# Mutating a nanobody against an Alphaproteobacteria DNA primase

The binder covered a mostly helical surface of a DNA primase from Alphaproteobacteria, where aromatic and aliphatic side chains lay among polar ones near the end of the chain. All structures and binding outcomes here came from computation, and none was measured.

Target sequence, possibly a single domain: MRLMLIAALSTLPLSATAQNPICAPTGEIVARAVEARKDGQEAPQAIKVISADMTGEMAPYEPAVQPLVDWVYTLDEGQLAEDVAGSYVTQCEAQ

Starting nanobody (VHH), numbered sequentially: DVQLQASGGGSVQAGGSLRLSCVASQNVSKFFFIGWYRQVPGSQRERVALIMLPMIYYAGSVEGRFTISRDNAKNSIYLQMNNLKPEDSAVYYCRATPSSPYWGQGTQVTVSS

Co-folded model of the target and the binder:
Amino acid sequence: MRLMLIAALSTLPLSATAQNPICAPTGEIVARAVEARKDGQEAPQAIKVISADMTGEMAPYEPAVQPLVDWVYTLDEGQLAEDVAGSYVTQCEAQ
Amino acid sequence: DVQLQASGGGSVQAGGSLRLSCVASQNVSKFFFIGWYRQVPGSQRERVALIMLPMIYYAGSVEGRFTISRDNAKNSIYLQMNNLKPEDSAVYYCRATPSSPYWGQGTQVTVSS
Repeated sequence: MRLMLIAALSTLPLSATAQNPICAPTGEIVARAVEARKDGQEAPQAIKVISADMTGEMAPYEPAVQPLVDWVYTLDEGQLAEDVAGSYVTQCEAQ
Repeated sequence: DVQLQASGGGSVQAGGSLRLSCVASQNVSKFFFIGWYRQVPGSQRERVALIMLPMIYYAGSVEGRFTISRDNAKNSIYLQMNNLKPEDSAVYYCRATPSSPYWGQGTQVTVSS
């Protein structure tokens, strides 16, 4: 049904700009995991610190912290030098 | 670039099962996205099952019947297909990110009545 597309353009501009609402919050978790790893933090500490910040609107995403941090910590140095969070968000939004 | 090789297709009667495998040239634990797709000649490629960390998604037509998984020790990605129907007949492809931009060869699944 394409009525929602027309209504979204006229009445709900926030809905028109958000393709998949999970992608930006989980992309932020990825970005923080990359920073923690580049700073030399161990994965368990990074999980604890990032999870502690999953409050308010971010609270629903706390379960994503461990699997995303664990994934980031499997990457090699060449992969970390690239825009990991940007690639994650781009692929997430394409789904 | 990561190379992926899909296999495990074949012919089966409706109601049967198949398990597709995809072997990667790199460690599959490094992928945040792993997907199975299928294509019938003359149609666009359809998304079948995706792991997009931390989530797993299935096409509505296969939910409850198909299961995507990975096995880091065997460097492999699987699609378990149960209760197969004739409309599941297609060439199946796997894809992963970060990976090569090309699809590689698919594996044919044929389900007969």

At the start, the binder's CDR1 lay against target W71, Y88 and Q91, while CDR2 reached target I22, A64 and P67. Each step was compared with the baseline, the best design up to that point.

## Step 1: L50->I

L50->I was predicted to be favorable for binding and became the baseline. In CDR2, leucine had only grazed target Q95, whereas isoleucine packed against it, perhaps because its branch sits nearer the backbone. Binder R47 and T97 also gained hydrogen bonds to target Q95 and Q91, respectively.

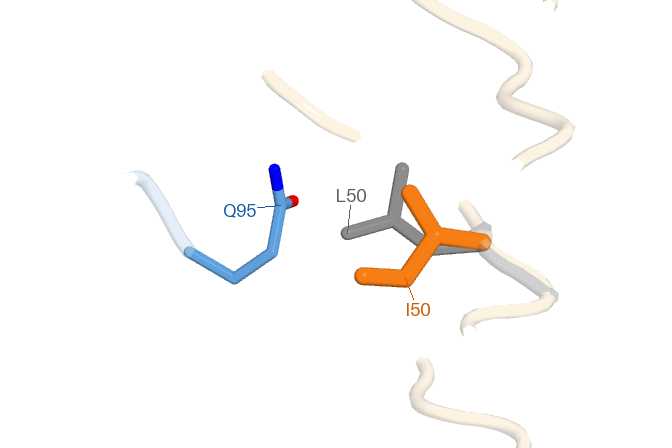
L50->I beside target Q95, with the old side chain gray, the new one orange and target residues blue. In every panel, a dashed line is a polar contact in that particular model; some don't hold up in repeat predictions, and the text doesn't count them.

## Step 2: P98->N

Under P98->N, predicted affinity moved downward. Both side chains at this CDR3 position barely reached target Q79, but binder T97 lost its hydrogen bond to target Q91, suggesting an indirect effect through the loop.

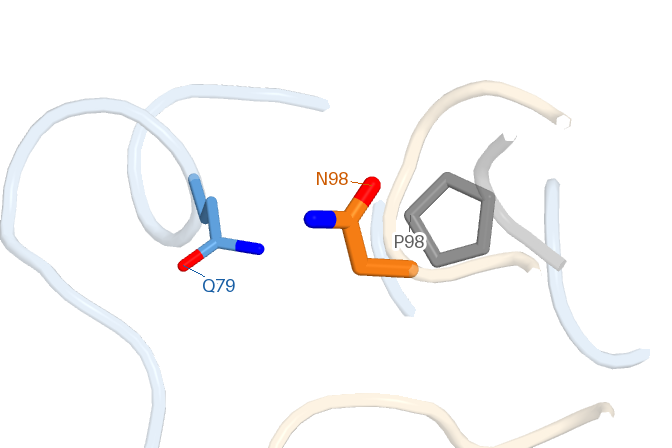
P98->N with target Q79.

## Step 3: F32->L

With F32->L, the binder was predicted to bind far less tightly, and no reliable pose emerged. The CDR1 phenylalanine had packed against target W71, Y88 and Q91. Leucine, though also hydrophobic, probably fitted this aromatic patch poorly.

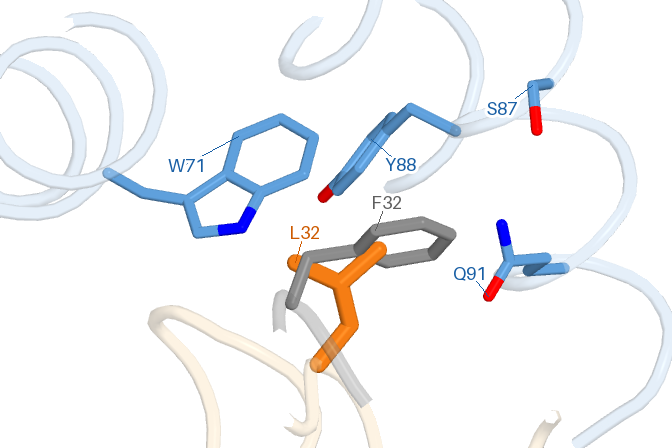
F32->L with target W71, S87, Y88 and Q91.

## Step 4: M55->I

Carrying M55->I, the binder was impaired in predicted binding. The CDR2 methionine had rested on target I22, which the shorter isoleucine hardly reached. Binder I50 also lost its packing on target Q95, and binder T97 its hydrogen bond to target Q91.

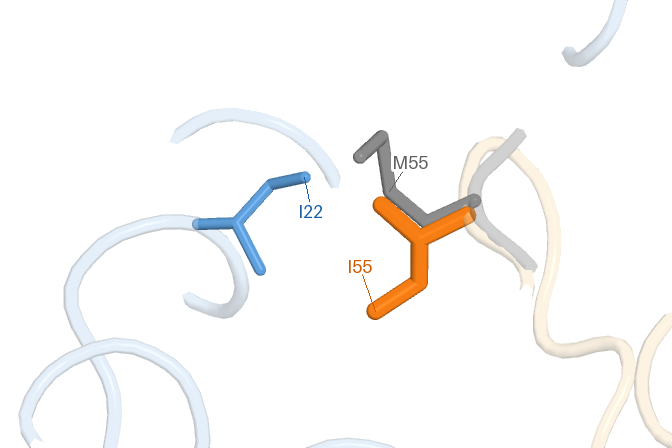
M55->I with target I22.

## Step 5: L53->T

When L53->T was modeled, the complex was strongly destabilized and could not be placed with confidence. The CDR2 leucine had packed on target W71 and made a backbone hydrogen bond to target Y88. A polar hydroxyl may have suited this nonpolar site badly.

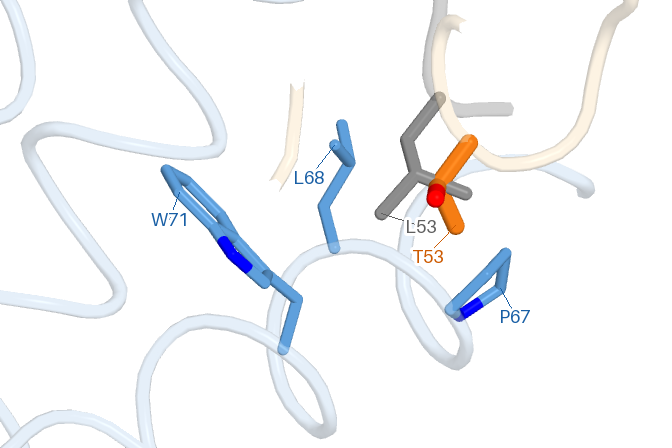
L53->T with target P67, L68 and W71.

## Step 6: P54->V

P54->V was predicted to be highly unfavorable, leaving the pose uncertain. Proline had packed on target A64 and P67. Valine kept the nonpolar character but gave up the ring, which may have helped shape CDR2.

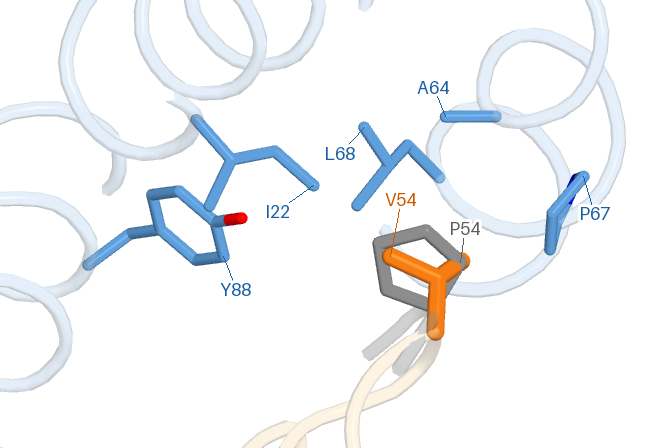
P54->V with target I22, A64, P67, L68 and Y88.

## Step 7: K30->N

Under K30->N, computed affinity fell. This CDR1 position kept its backbone hydrogen bond to target W71 but traded a salt bridge with target D76 for hydrogen bonds to target T74. That exchange apparently did not pay, and binder P54 and T97 also lost their respective contacts with target P67 and Q91.

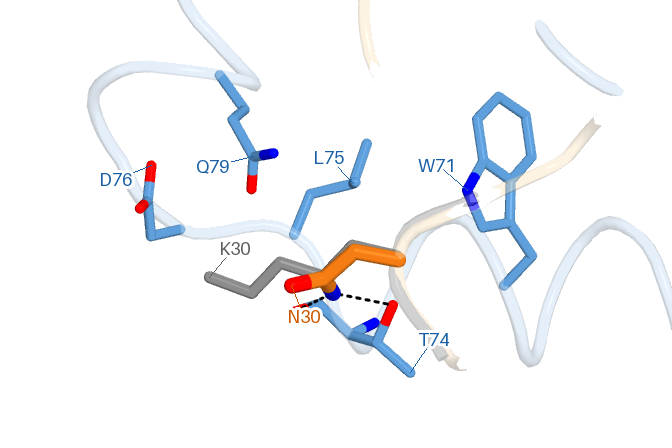
K30->N with target W71, T74 and D76.

## Step 8: I50->F + L53->F

With I50->F + L53->F, the modeled binder appeared to bind much less tightly and had no dependable pose. Two aromatic rings replaced the side chains that had packed on target Q95 and W71. Crowding was plausible, but neither mutation could be blamed individually.

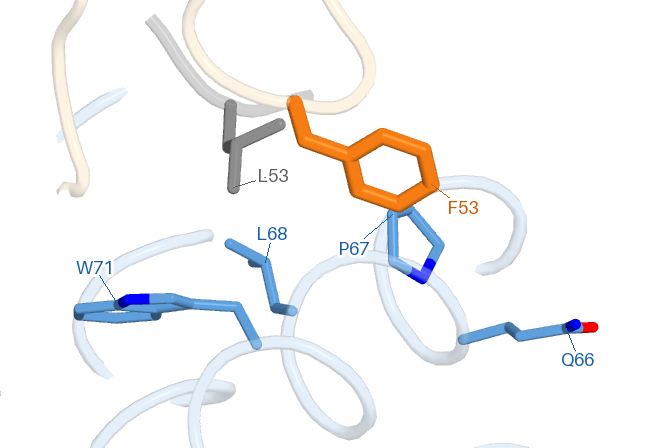
L53->F near target Q66, P67, L68 and W71, with the variant laid onto the earlier design's pose.

## Step 9: K30->N + S99->L

Carrying K30->N + S99->L, the binder was improved in predicted binding and became the baseline. In CDR3, serine had made no steady contact, whereas leucine packed against target W71, Q79, E82, V84 and S87. Binder N30 hydrogen-bonded to target W71 and T74, and binder R95 to target Q91.

Since K30->N alone had hurt the same baseline, the gain pointed to S99->L, probably through burial of additional nonpolar surface.

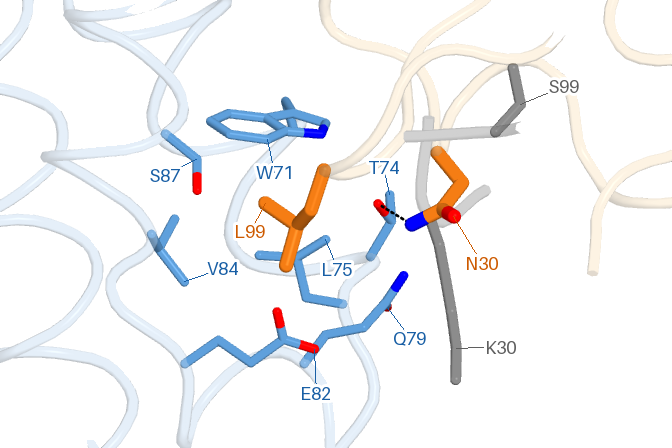
K30->N + S99->L with target W71, T74, Q79, E82, V84 and S87.

## Step 10: F32->L

When F32->L was modeled on the new baseline, the complex was again severely destabilized, with no trustworthy pose. The added CDR3 packing evidently could not make up for replacing the ring that lay against target W71, Y88 and Q91.

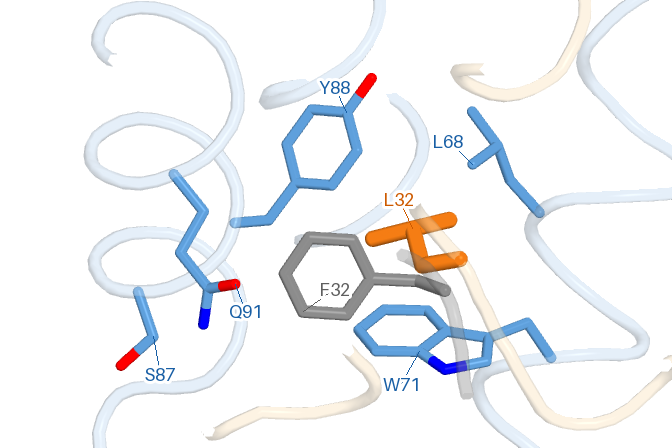
F32->L with target L68, W71, Y88 and Q91.

## Step 11: F32->P + L53->P

F32->P + L53->P was predicted to be favorable, and both mutations were kept. The pose shifted. Binder P32 retained packing on target W71 and Y88 but not Q91, while position 53 left target W71 and Y88 for A64 and P67. Binder F33 took up packing on target Y88, and binder N30 exchanged its hydrogen bonds for packing on target D70 and W71.

Position 32 therefore did not strictly need an aromatic. The compact, rigid prolines may have allowed a different fit, although neither was tested alone.

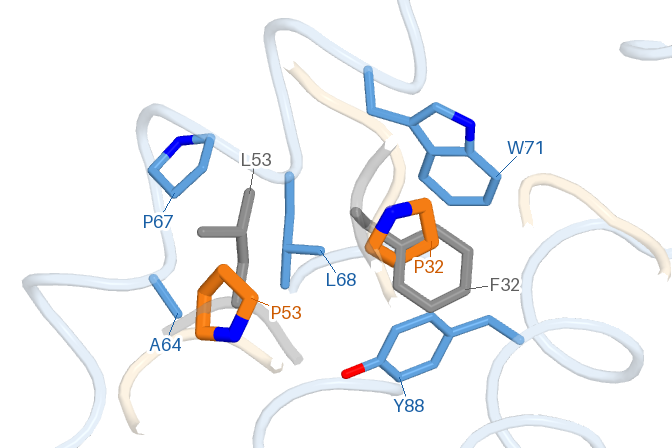
F32->P + L53->P with target A64, P67, L68, W71 and Y88, the old binder laid onto the new pose.

## Step 12: T97->I

Under T97->I, predicted affinity dropped steeply and the pose became unreliable. The CDR3 threonine had packed on target Q91. Isoleucine added bulk and removed a hydroxyl beside that polar amide, and either change could have mattered.

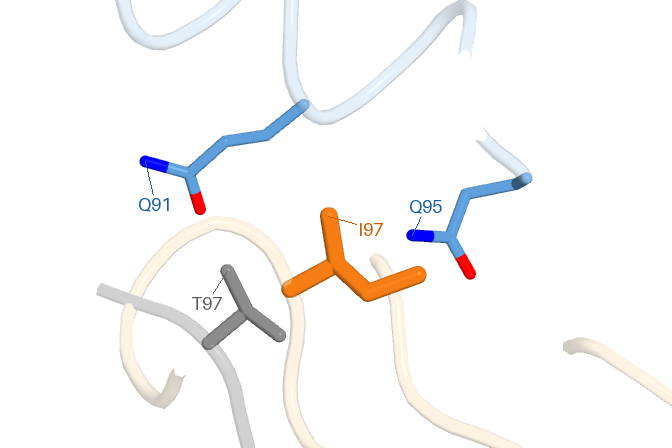
T97->I with target Q91 and Q95.

## Step 13: P32->E

With P32->E, the binder was expected to bind far more weakly, and no convincing pose was found. Proline had lain against target W71 and Y88, where a flexible, charged side chain would probably be costly to bury.

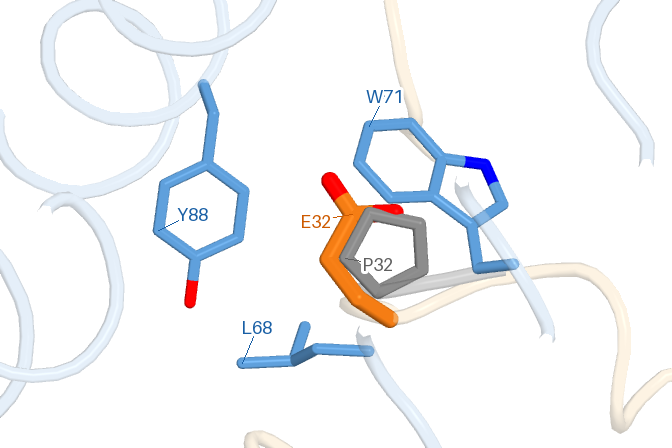
P32->E with target L68, W71 and Y88.

## Step 14: F31->L

Carrying F31->L, the binder was badly impaired in predicted binding and lacked a well-defined pose. The phenylalanine had only brushed target W71, so direct contacts did not explain the loss. It may have supported the shape of CDR1.

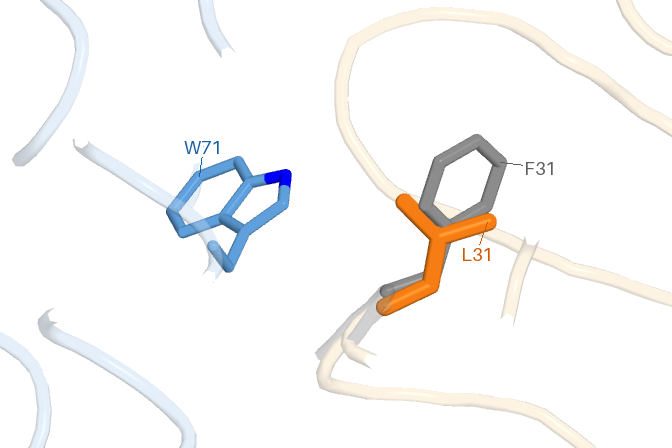
F31->L with target W71.

## Step 15: N30->S + P54->V

When N30->S + P54->V was modeled, the complex was destabilized. Serine only skimmed target W71 and T74, where asparagine had packed on target D70 and W71. Valine kept proline's contacts with target I22, Y61, P63 and A64, but neighboring binder P53 left target A64 and P67. Binder Y37 also lost a hydrogen bond to target Q95. Either mutation could have been responsible.

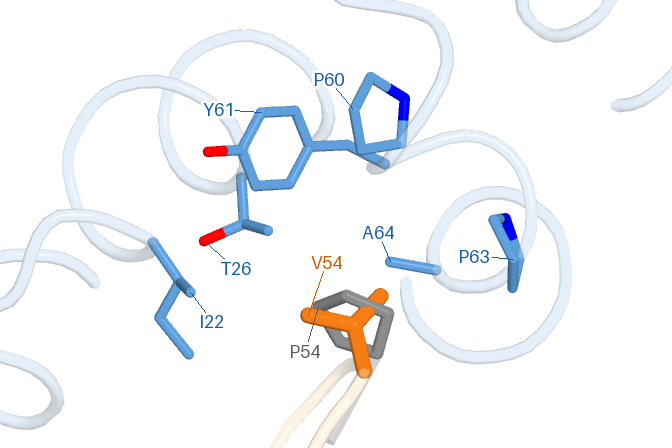
P54->V with target I22, Y61, P63 and A64.

## Step 16: N30->A + F31->W

N30->A + F31->W was predicted to be strongly unfavorable. Alanine kept packing on target W71 but lost D70, and tryptophan, like phenylalanine, scarcely met target W71. The hydrogen bond from binder Y37 to target Q95 also disappeared. These modest changes did not account for so large a loss.

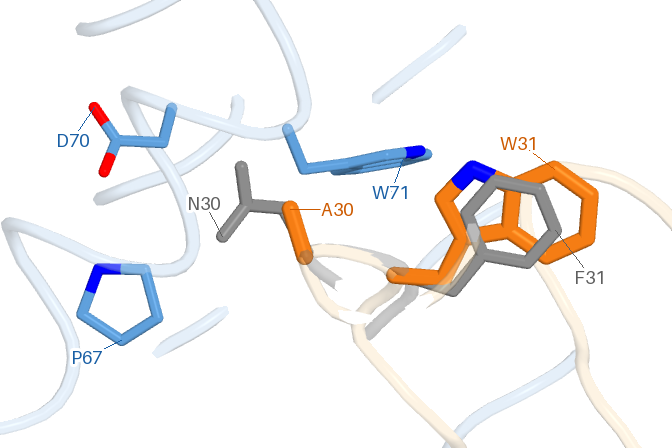
N30->A + F31->W with target P67, D70 and W71.

## Step 17: T97->L

Under T97->L, computed affinity declined sharply, with no credible pose. Leucine fared like isoleucine despite its different branching, suggesting that the site beside target Q91 preferred a small or polar residue.

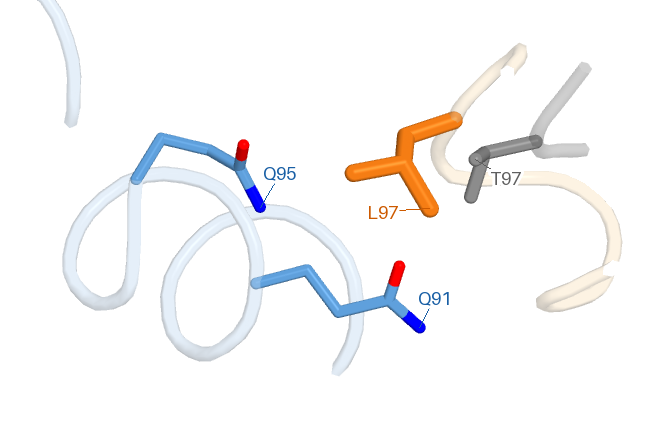
T97->L with target Q91 and Q95.

## Step 18: P98->N

With P98->N, the binder was now predicted to bind more tightly, and the mutation was kept. Proline had grazed target W71, and asparagine grazed both W71 and Q91. Elsewhere, binder N30 traded packing on target D70 and W71 for a backbone hydrogen bond to W71 and packing on T74. Binder M52 gained target C92, while binder Y37 lost its bond to target Q95.

The reversal from step 2 suggested an indirect effect that depended on the surrounding loops and pose.

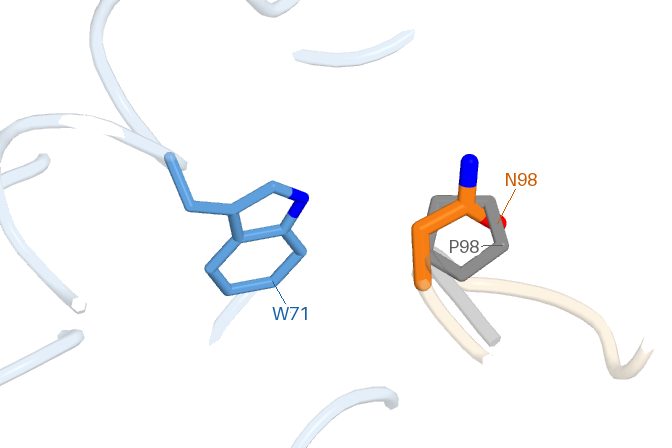
P98->N with target W71.

## The resulting design

The best design carried K30->N + F32->P + L50->I + L53->P + P98->N + S99->L. Its predicted binding was far better than that of the start, and its interface was modeled with confidence.

Its sequence: DVQLQASGGGSVQAGGSLRLSCVASQNVSNFPFIGWYRQVPGSQRERVAIIMPPMIYYAGSVEGRFTISRDNAKNSIYLQMNNLKPEDSAVYYCRATNLSPYWGQGTQVTVSS

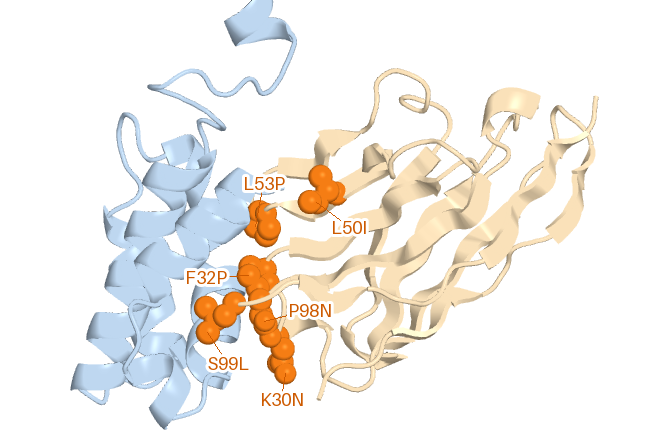
The whole final complex, with the target pale blue, the binder pale orange and side chains differing from the start as orange spheres.

## What the predictions favored on this surface

The predictions favored nonpolar packing around target W71 and Y88, supplied by binder P32, F33 and L99, with binder N30 hydrogen-bonding to W71 through its backbone. In CDR2, prolines at 53 and 54 covered target Y61, P63, A64 and P67, and long methionines at 52 and 55 reached target I22. Toward the target's C-terminus, binder T97 suited Q91, while binder I50 packed on Q95 and framework R47 hydrogen-bonded to its backbone.

They argued against leucine or glutamate at binder position 32, threonine at 53, valine at 54, isoleucine at 55, larger aliphatics at 97 and paired aromatics at 50 and 53. Binder F31 was best left alone despite its slight contact. The prolines at 32 and 53 were supported only as a pair, and asparagine at 98 only once those prolines, N30 and L99 were in place.